# Lab notebook: a 72-residue minibinder against an antibiotic biosynthesis monooxygenase

A methionine marks this site, with two glutamates just before it and an aspartate close behind. It belongs to an antibiotic biosynthesis monooxygenase from Propionibacteriales, possibly one domain of a longer protein. No binding has been measured here: the structures and the effects alike come from a structure prediction model.

Target sequence: MEQPVHLWHVIVTVGGETQCSSKLHDALRALQAERPFIHSVRYDEGRAELQYWEEAEEMVDAASLALRLWNEHRDSAGLPAWKVVGLEVVEQETWQSRHVITPLSQANVTPRRF

The methionine is the target's Met59, and its acidic neighbors are Glu57, Glu58 and Asp61. Nearby, a helix carries Ser64, Leu67 and Arg68, and a strand runs from Lys83 to Glu91, mostly greasy but with charged residues at both ends.

Starting binder: GIRAVYRPEKDDDGDARLEIEIEDEDGDRNRIIIEDDEDGLHIEVEFPHPSSIRIKELEVDDDTLRLWFELV

The model finds no reliable placement for this starting binder, so its contacts are unknown. It serves as the first current lead.

## Trial 1

The mutations are aspartate 63 to alanine, in the loop before the binder's strand 6, and leucine 67 to lysine and phenylalanine 69 to alanine, both in that strand. What the old residues touch is unknown.

The variant carrying all three, scored against the target, shows a predicted loss in affinity. The current lead stays. There is still no reliable pose, so contacts cannot explain the result; lysine's charge in place of a greasy leucine is one possible cause.

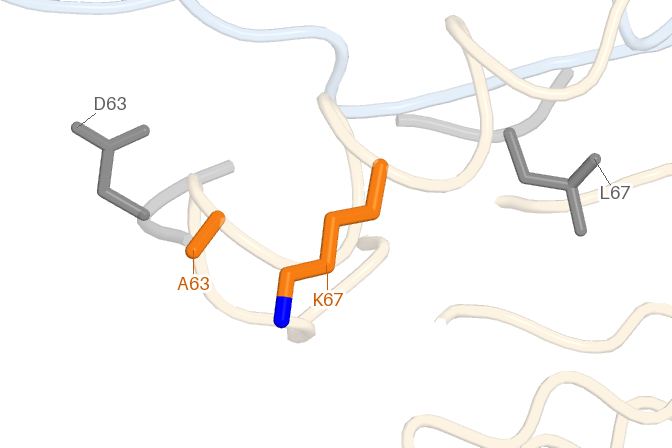
Aspartate 63 to alanine and leucine 67 to lysine, with the old side chains gray and the new ones orange, the old binder being laid onto the new pose; target residues would be blue, but none is close enough to be drawn. Only one of the repeated predictions is pictured each time, with dashes for its possible hydrogen bonds; the text counts only contacts that most of the models share.

## Trial 2

Four mutations go into the current lead: isoleucine 2 to leucine near the start of the chain, aspartate 63 to threonine in the loop, and leucine 65 to glutamate and leucine 67 to valine in strand 6. The old contacts remain unknown.

Swapping in this set is predicted to leave a weaker binder of the target, and none of it is carried forward. The pose stays unresolved. Glutamate 65 may be the burden, since it adds negative charge against a target already rich in acids.

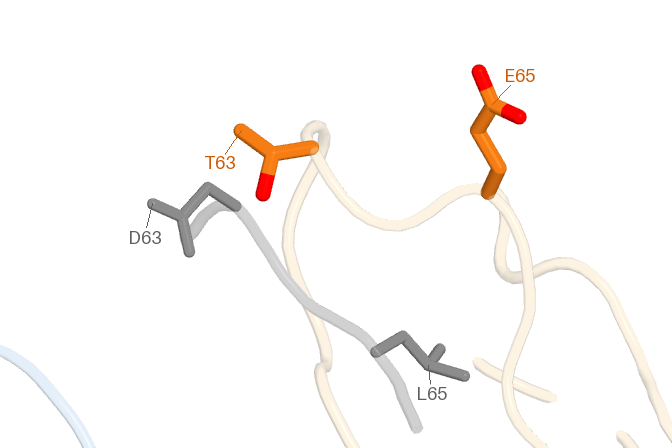
Aspartate 63 to threonine and leucine 65 to glutamate, with the old binder laid onto the new pose and no target residue close enough to be drawn.

## Trial 3

The mutations are aspartate 61 to proline in strand 5, aspartate 63 to isoleucine in the loop, and arginine 66 to serine and leucine 67 to arginine in strand 6. Again, there are no known contacts to lose.

With these four in place, predicted binding falls, and the current lead is unchanged. No dependable pose appears. Serine 66 gives up a positive charge that could suit an acidic target, though arginine 67 adds one next door, so this is only a guess.

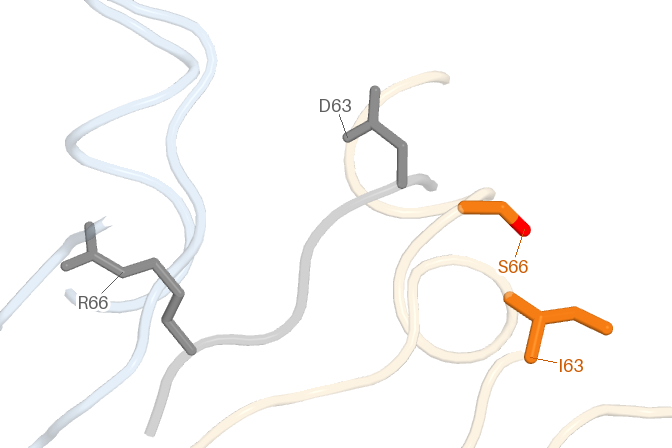
Aspartate 63 to isoleucine and arginine 66 to serine, with the old binder laid onto the new pose and no target residue close enough to be drawn.

## Trial 4

This trial combines valine 5 to isoleucine in strand 1, leucine 41 to phenylalanine in strand 4, and leucine 65 to alanine and phenylalanine 69 to tyrosine in strand 6. The old contacts are still undetermined.

If the binder undergoes these mutations, its complex with the target is expected to form less readily. The current lead stays. The placement is no clearer; alanine 65 offers less greasy surface than leucine, which may contribute.

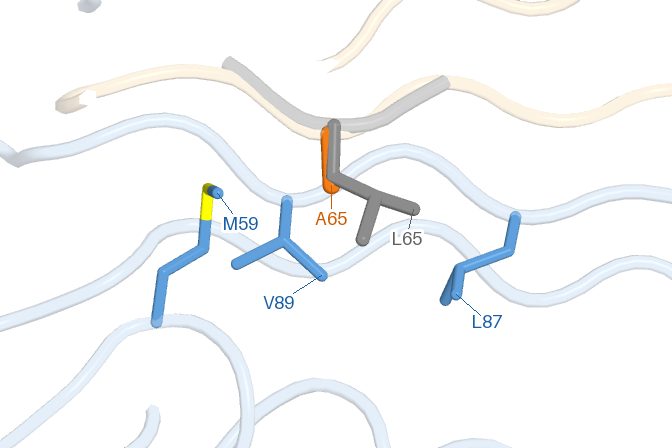
Leucine 65 to alanine, shown near the target's Met59, Leu87 and Val89.

## Trial 5

The mutations are isoleucine 2 to alanine near the chain start, glutamate 23 to arginine in strand 2, and aspartate 62 to glutamine in the loop before strand 6. No earlier contacts are known.

When the three are modeled together, the complex with the target is essentially unaffected, and the current lead is kept. Alanine 2 only grazes the target's Lys83, glutamine 62 only grazes Trp8 and Met59, and arginine 23 has no lasting contact. Such faint touches would be expected to add little.

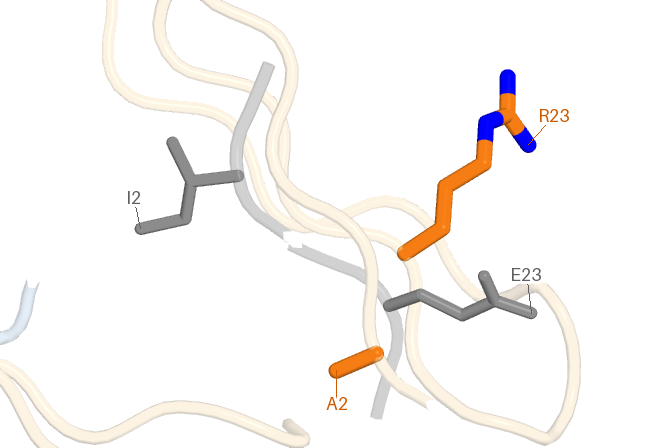
Isoleucine 2 to alanine and glutamate 23 to arginine, with the old binder laid onto the new pose and no target residue close enough to be drawn.

## Trial 6

Tyrosine 6 to leucine in strand 1 joins aspartate 24 to threonine in strand 2 and aspartate 36 to glutamate in strand 3. What the old residues touch is unknown.

Together, these mutations have a roughly neutral predicted influence on binding to the target, and they are not carried forward. Leucine 6 lies only at the fringe of the target's Asp61 and Ser64. Threonine 24 and glutamate 36 find no stable partner, so there is little here to shift the result.

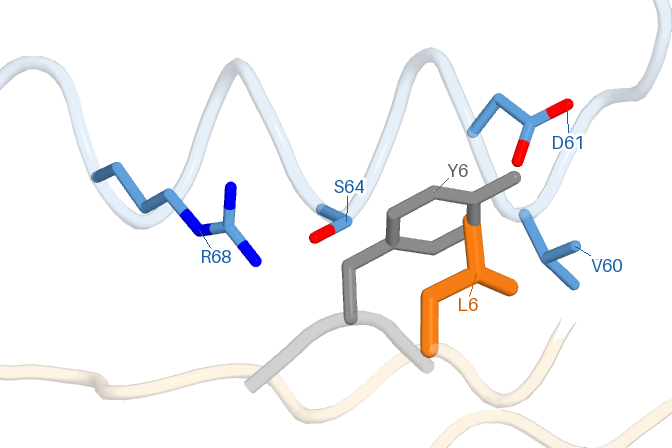
Tyrosine 6 to leucine, shown near the target's Val60, Asp61, Ser64 and Arg68.

## Trial 7

The mutations are glycine 1 to serine at the chain start, aspartate 36 to asparagine in strand 3, and threonine 64 to valine at the start of strand 6. The old contacts are unknown.

The triple variant, scored against the target, shows about no change in predicted affinity, so the current lead stays. Valine 64 rests against the target's Val90, a match of greasy surfaces, while serine 1 and asparagine 36 make only slight contact with Lys83 and Glu58. One good local contact apparently does not lift the whole.

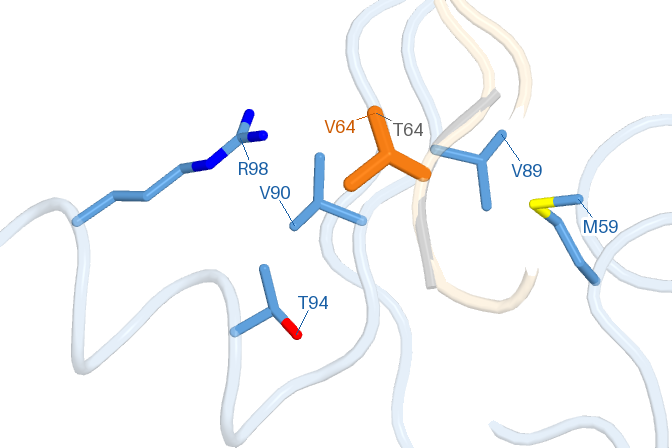
Threonine 64 to valine, shown near the target's Met59, Val89, Val90, Thr94 and Arg98.

## Trial 8

Alanine 4 to methionine in strand 1, aspartate 36 to glutamine in strand 3 and valine 72 to glutamine at the chain end are made together. There are no known contacts to compare.

Swapping in all three is predicted to leave a far stronger binder of the target, and this variant becomes the current lead. Glutamine 36 now hydrogen-bonds to the target's Glu58 and lies against it. Methionine 4 lightly meets Lys83 and Val84, and glutamine 72 has no steady contact. A plausible reason is that glutamine, unlike aspartate, brings no negative charge to Glu58, but the trial does not separate the three mutations.

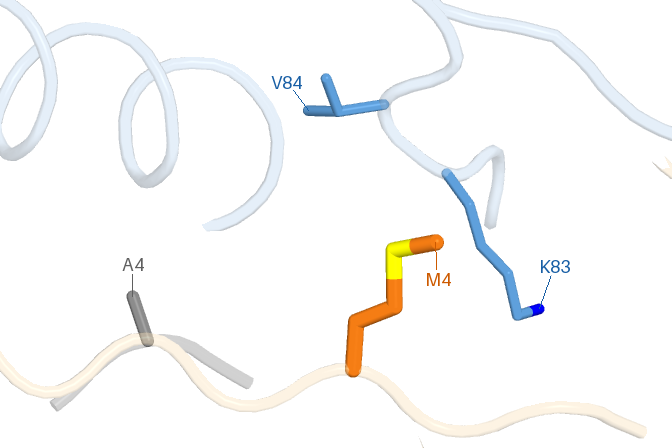
Alanine 4 to methionine, with the old binder laid onto the new pose, near the target's Lys83 and Val84.

## Trial 9

The current lead now has a defined pose. The mutations are leucine 41 to aspartate in strand 4, and leucine 67 to asparagine and phenylalanine 69 to aspartate in strand 6. Leucine 41 lies against the target's Met59. Leucine 67 pairs backbone to backbone with Leu87, and phenylalanine 69 does so with Val85 while also covering its side chain.

With the three in place, predicted binding falls sharply; the current lead stands. The reliable pose is gone. The likely reason is that the new aspartates put charge where greasy side chains met Met59 and Val85.

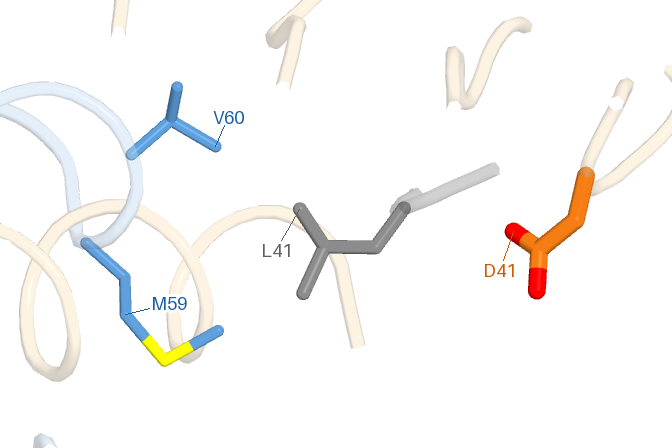
Leucine 41 to aspartate, with the variant laid onto the earlier design's pose, near the target's Met59 and Val60.

## Trial 10

The mutations are lysine 10 to arginine in strand 1, arginine 17 to tryptophan in strand 2 and arginine 66 to histidine in strand 6. Lysine 10 has no steady contact and arginine 17 only skims the target's Val60, but arginine 66 forms a salt bridge with Glu88.

If the binder undergoes these changes, its complex with the target is expected to form far less readily. The current lead is kept. No trustworthy pose remains. Histidine, mostly uncharged at neutral pH, is probably a poorer partner for Glu88 than arginine.

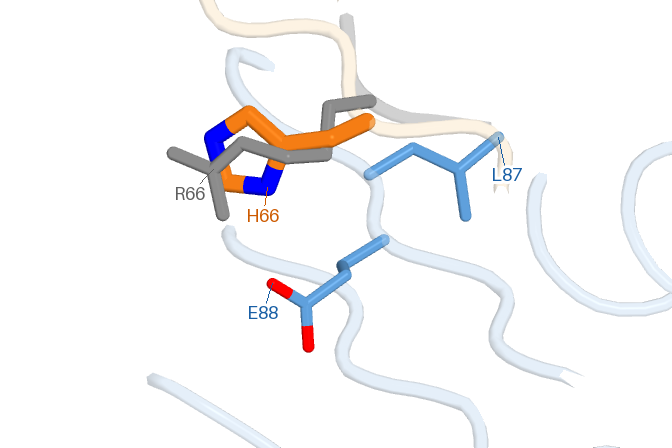
Arginine 66 to histidine, shown near the target's Leu87 and Glu88.

## Trial 11

Four mutations are combined: isoleucine 2 to tyrosine, tyrosine 6 to leucine in strand 1, arginine 17 to leucine in strand 2 and aspartate 63 to glutamate in the loop. Isoleucine 2 covers the target's Lys83 and hydrogen-bonds to it through its own backbone. Tyrosine 6 lies on Leu67 and Arg68, and arginine 17 just reaches Val60. Aspartate 63 pairs by backbone with Glu91 and hydrogen-bonds to Thr94.

When the set is modeled, the complex with the target is strongly destabilized, and the current lead remains. The defined pose is lost. Replacing the aromatic ring beside Leu67 and Arg68 may matter, but four mutations share the result.

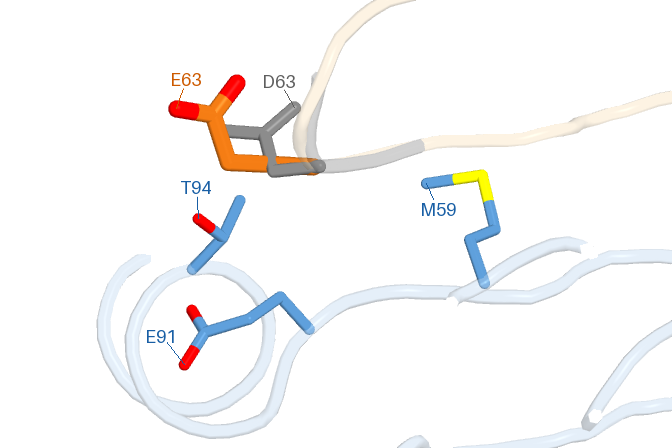
Aspartate 63 to glutamate, shown near the target's Met59, Glu91 and Thr94.

## Trial 12

The mutations are leucine 41 to valine in strand 4, and tryptophan 68 to arginine and phenylalanine 69 to tyrosine in strand 6. Leucine 41 sits on the target's Met59, tryptophan 68 covers Thr13, Val85 and Gly86, and phenylalanine 69 pairs with and covers Val85.

Within the binding region of the binder, the three together favor predicted binding to the target, and they become part of the current lead. Valine 41 keeps Met59. Arginine 68 keeps only Gly86, while tyrosine 69 retains its backbone pairing and adds a side-chain hydrogen bond to the backbone of Val84. The contacts do not settle which mutation helps.

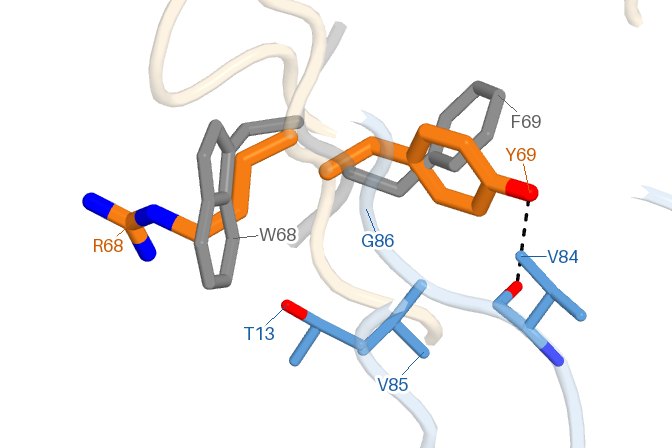
Tryptophan 68 to arginine and phenylalanine 69 to tyrosine, shown near the target's Thr13, Val84, Val85 and Gly86.

## Trial 13

The mutations are tyrosine 6 to methionine in strand 1, serine 51 to glutamate in a loop, aspartate 63 to leucine in the loop before strand 6 and threonine 64 to tyrosine at that strand's start. Tyrosine 6 lies on the target's Leu67, serine 51 touches nothing steadily, aspartate 63 holds Glu91 and Thr94, and threonine 64 hydrogen-bonds to Arg98.

This variant, scored against the target, shows a large predicted loss in affinity, so the current lead stays. Methionine 6 keeps Leu67, and leucine 63 keeps its backbone pairing with Glu91 but loses Thr94. Tyrosine 64 covers Val90 and Arg98 without the hydrogen bond. These modest differences do not fully explain so large a drop.

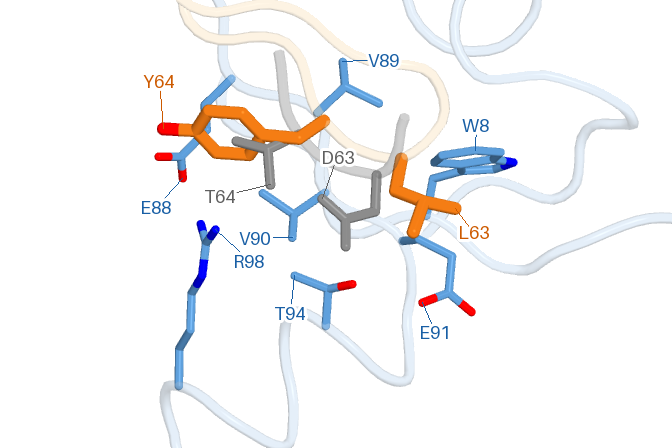
Aspartate 63 to leucine and threonine 64 to tyrosine, shown near the target's Trp8, Glu88, Val89, Val90, Glu91, Thr94 and Arg98.

## Trial 14

Methionine 4 to glutamate in strand 1, arginine 17 to lysine in strand 2 and isoleucine 34 to methionine in strand 3 are made together. Methionine 4 rests on the target's Lys83; the other two only brush Val60.

Swapping in the three is predicted to leave a weaker binder of the target, and they are not carried forward. All three positions keep their old partners. Glutamate 4 might be expected to suit Lys83, yet no salt bridge appears, and the contacts leave the loss unexplained.

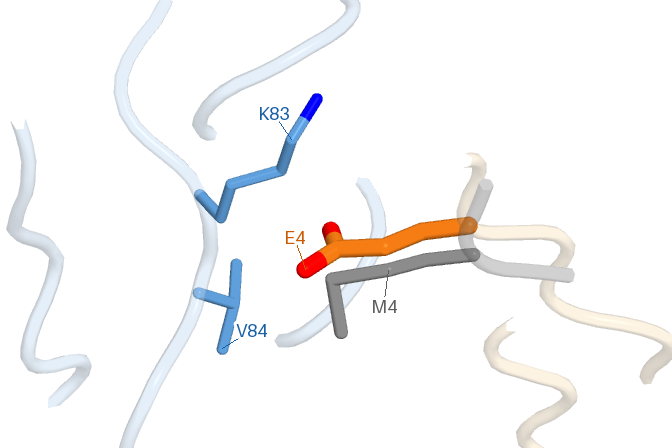
Methionine 4 to glutamate, shown near the target's Lys83 and Val84.

## Trial 15

The mutations are glutamate 25 to aspartate in a loop, aspartate 63 to asparagine before strand 6 and tyrosine 69 to leucine within it. Glutamate 25 has no steady contact. Aspartate 63 holds the target's Glu91 and Thr94, and tyrosine 69 pairs with Val85 and hydrogen-bonds to the backbone of Val84.

With these in place, predicted binding stays about level, and the current lead is kept. Asparagine 63 preserves every contact of aspartate. Leucine 69 loses the bond to Val84 but still pairs with and covers Val85, which may be why little changes.

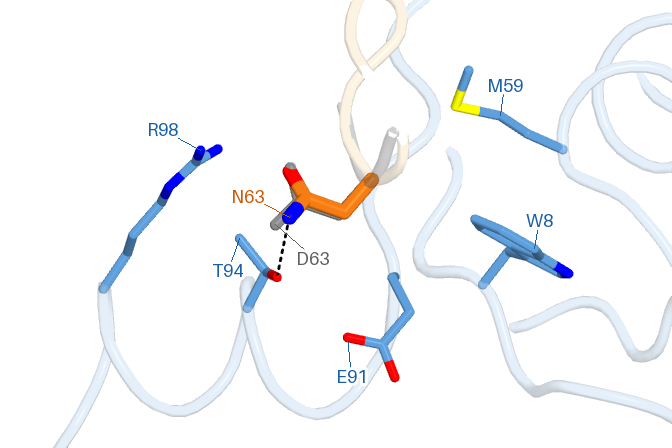
Aspartate 63 to asparagine, shown near the target's Trp8, Met59, Glu91, Thr94 and Arg98.

## Trial 16

Four mutations enter: proline 8 to arginine in strand 1, alanine 16 to leucine in strand 2, and aspartate 62 to leucine and aspartate 63 to asparagine in the loop. Proline 8 slightly touches the target's Ser64, alanine 16 lies on Val60, aspartate 62 grazes Trp8 and Met59, and aspartate 63 holds Glu91 and Thr94.

If the binder undergoes these mutations, its complex with the target is expected to form more readily, and the variant becomes the current lead. Arginine 8 forms a salt bridge with Asp61, replacing one from lysine 10. Leucine 16 reaches Glu58 as well as Val60, and leucine 62 merely grazes Met59. Asparagine 63 keeps its backbone pairing but not its hydrogen bond to Thr94. Opposite charges at arginine 8 and Asp61 are a likely contributor, though not an isolated one.

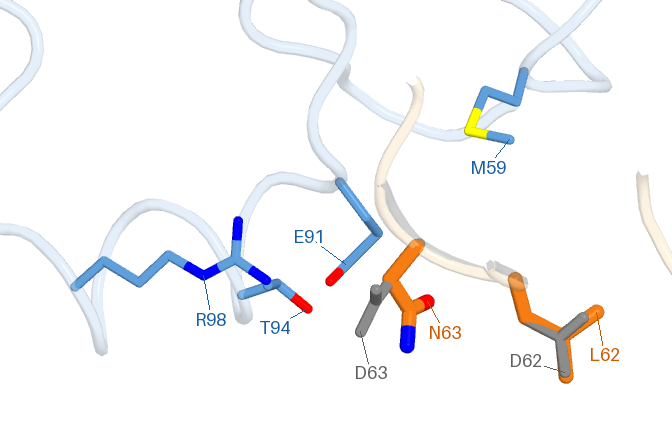
Aspartate 62 to leucine and aspartate 63 to asparagine, shown near the target's Met59, Glu91, Thr94 and Arg98.

## Trial 17

The mutations are glycine 1 to serine at the chain start, valine 60 to alanine in strand 5 and tyrosine 69 to leucine in strand 6. Glycine 1 has no steady contact, valine 60 just touches the target's Met59, and tyrosine 69 holds Val84 and Val85.

When the three are modeled, the complex with the target is stabilized, and they join the current lead. Serine 1 and alanine 60 behave like their predecessors, and leucine 69 keeps Val85 while losing Val84. Elsewhere, lysine 10 gains a salt bridge with Glu57, whose opposite charge may help; which mutation brings this about is unclear.

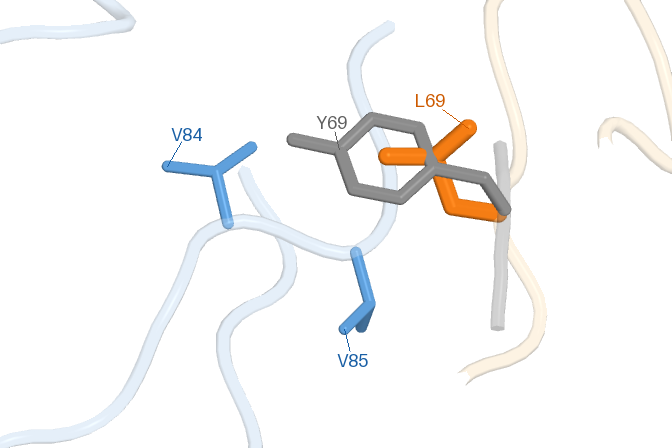
Tyrosine 69 to leucine, shown near the target's Val84 and Val85.

## Trial 18

Leucine 16 to phenylalanine in strand 2, valine 41 to proline in strand 4 and leucine 69 to lysine in strand 6 are combined. Leucine 16 lies on the target's Glu58 and Val60, valine 41 on Met59, and leucine 69 pairs with and covers Val85.

Within the binding region of the binder, this set strongly disfavors predicted binding to the target, and the current lead stays. The reliable pose disappears. Lysine 69 probably sets a charge against greasy Val85, though the other two mutations may share the blame.

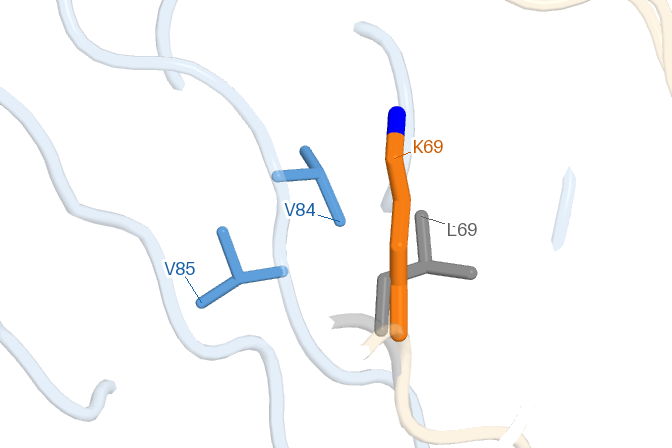
Leucine 69 to lysine, shown near the target's Val84 and Val85.

## Trial 19

The mutations are arginine 8 to tyrosine in strand 1, asparagine 63 to lysine in the loop and arginine 68 to tryptophan in strand 6. Arginine 8 forms a salt bridge with the target's Asp61 and lies on Ser64, asparagine 63 pairs by backbone with Glu91, and arginine 68 only skims Val85 and Gly86.

The variant with all three, scored against the target, shows a large predicted loss in affinity, and none is carried forward. No reliable pose survives. Tyrosine 8 cannot supply the positive charge that faces Asp61, which is one probable reason.

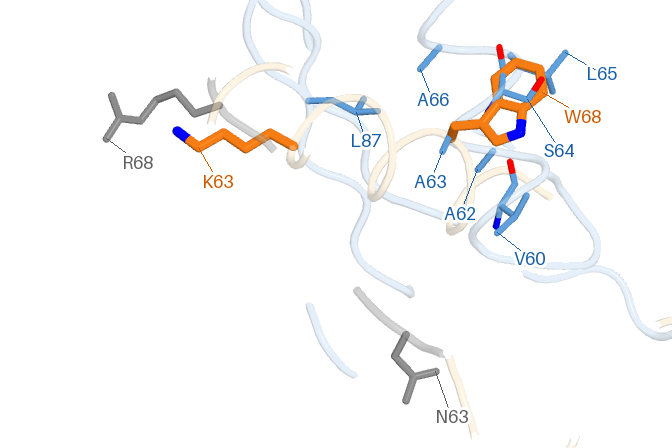
Asparagine 63 to lysine and arginine 68 to tryptophan, with the variant laid onto the earlier design's pose, near target residues including Val60, Ala63, Ser64 and Leu87.

## The final design

The overall best is the variant from trial 17, predicted to bind far better than the starting binder and given a confident pose.

Final binder: SIRMVYRREKDDDGDLRLEIEIEDEDGDRNRIIIEQDEDGVHIEVEFPHPSSIRIKELEADLNTLRLRLELQ

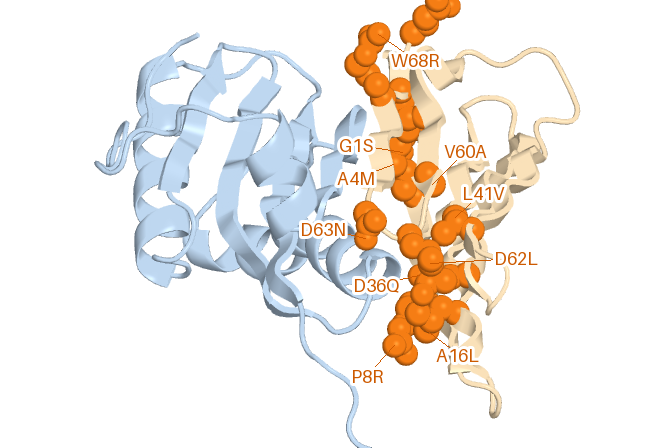
The whole final complex, with the target pale blue, the binder pale orange and the side chains that differ from the start shown as orange spheres.

## What this target wants from a binder

The predictions favor a binder whose strand 6 runs along the target's strand from Val85 to Val89. Leucines at 65, 67 and 69 pair there by backbone, and 65 and 69 also cover greasy side chains. Charged replacements at these positions always come in sets that lose, as do alanine at 65 or 69 and valine at 67. Position 69 tolerates tyrosine or leucine in the better designs.

Around that strand, charge and polarity need matching. Arginine 66 suits Glu88, and the sets with serine or histidine there fare worse, although arginine also sits near the like-charged Arg98. Arginine 8 and lysine 10 answer Asp61 and Glu57, while the uncharged glutamine 36 suits Glu58. At 63, aspartate and asparagine both hold the backbone pairing with Glu91; every other residue tried there arrives in a losing set.

Greasy side chains of moderate size serve best near Met59 and Val60: valine or leucine at 41 and leucine at 16. Aspartate or proline at 41, and phenylalanine at either position, appear only in losing sets. Tyrosine 6 is worth keeping against Leu67, and methionine 4 against Lys83.

What to avoid, then, is charge against the greasy strand and extra acid beside the target's own acids. Because the mutations were always tested in groups, each of these preferences is a lead to test singly, not a settled rule.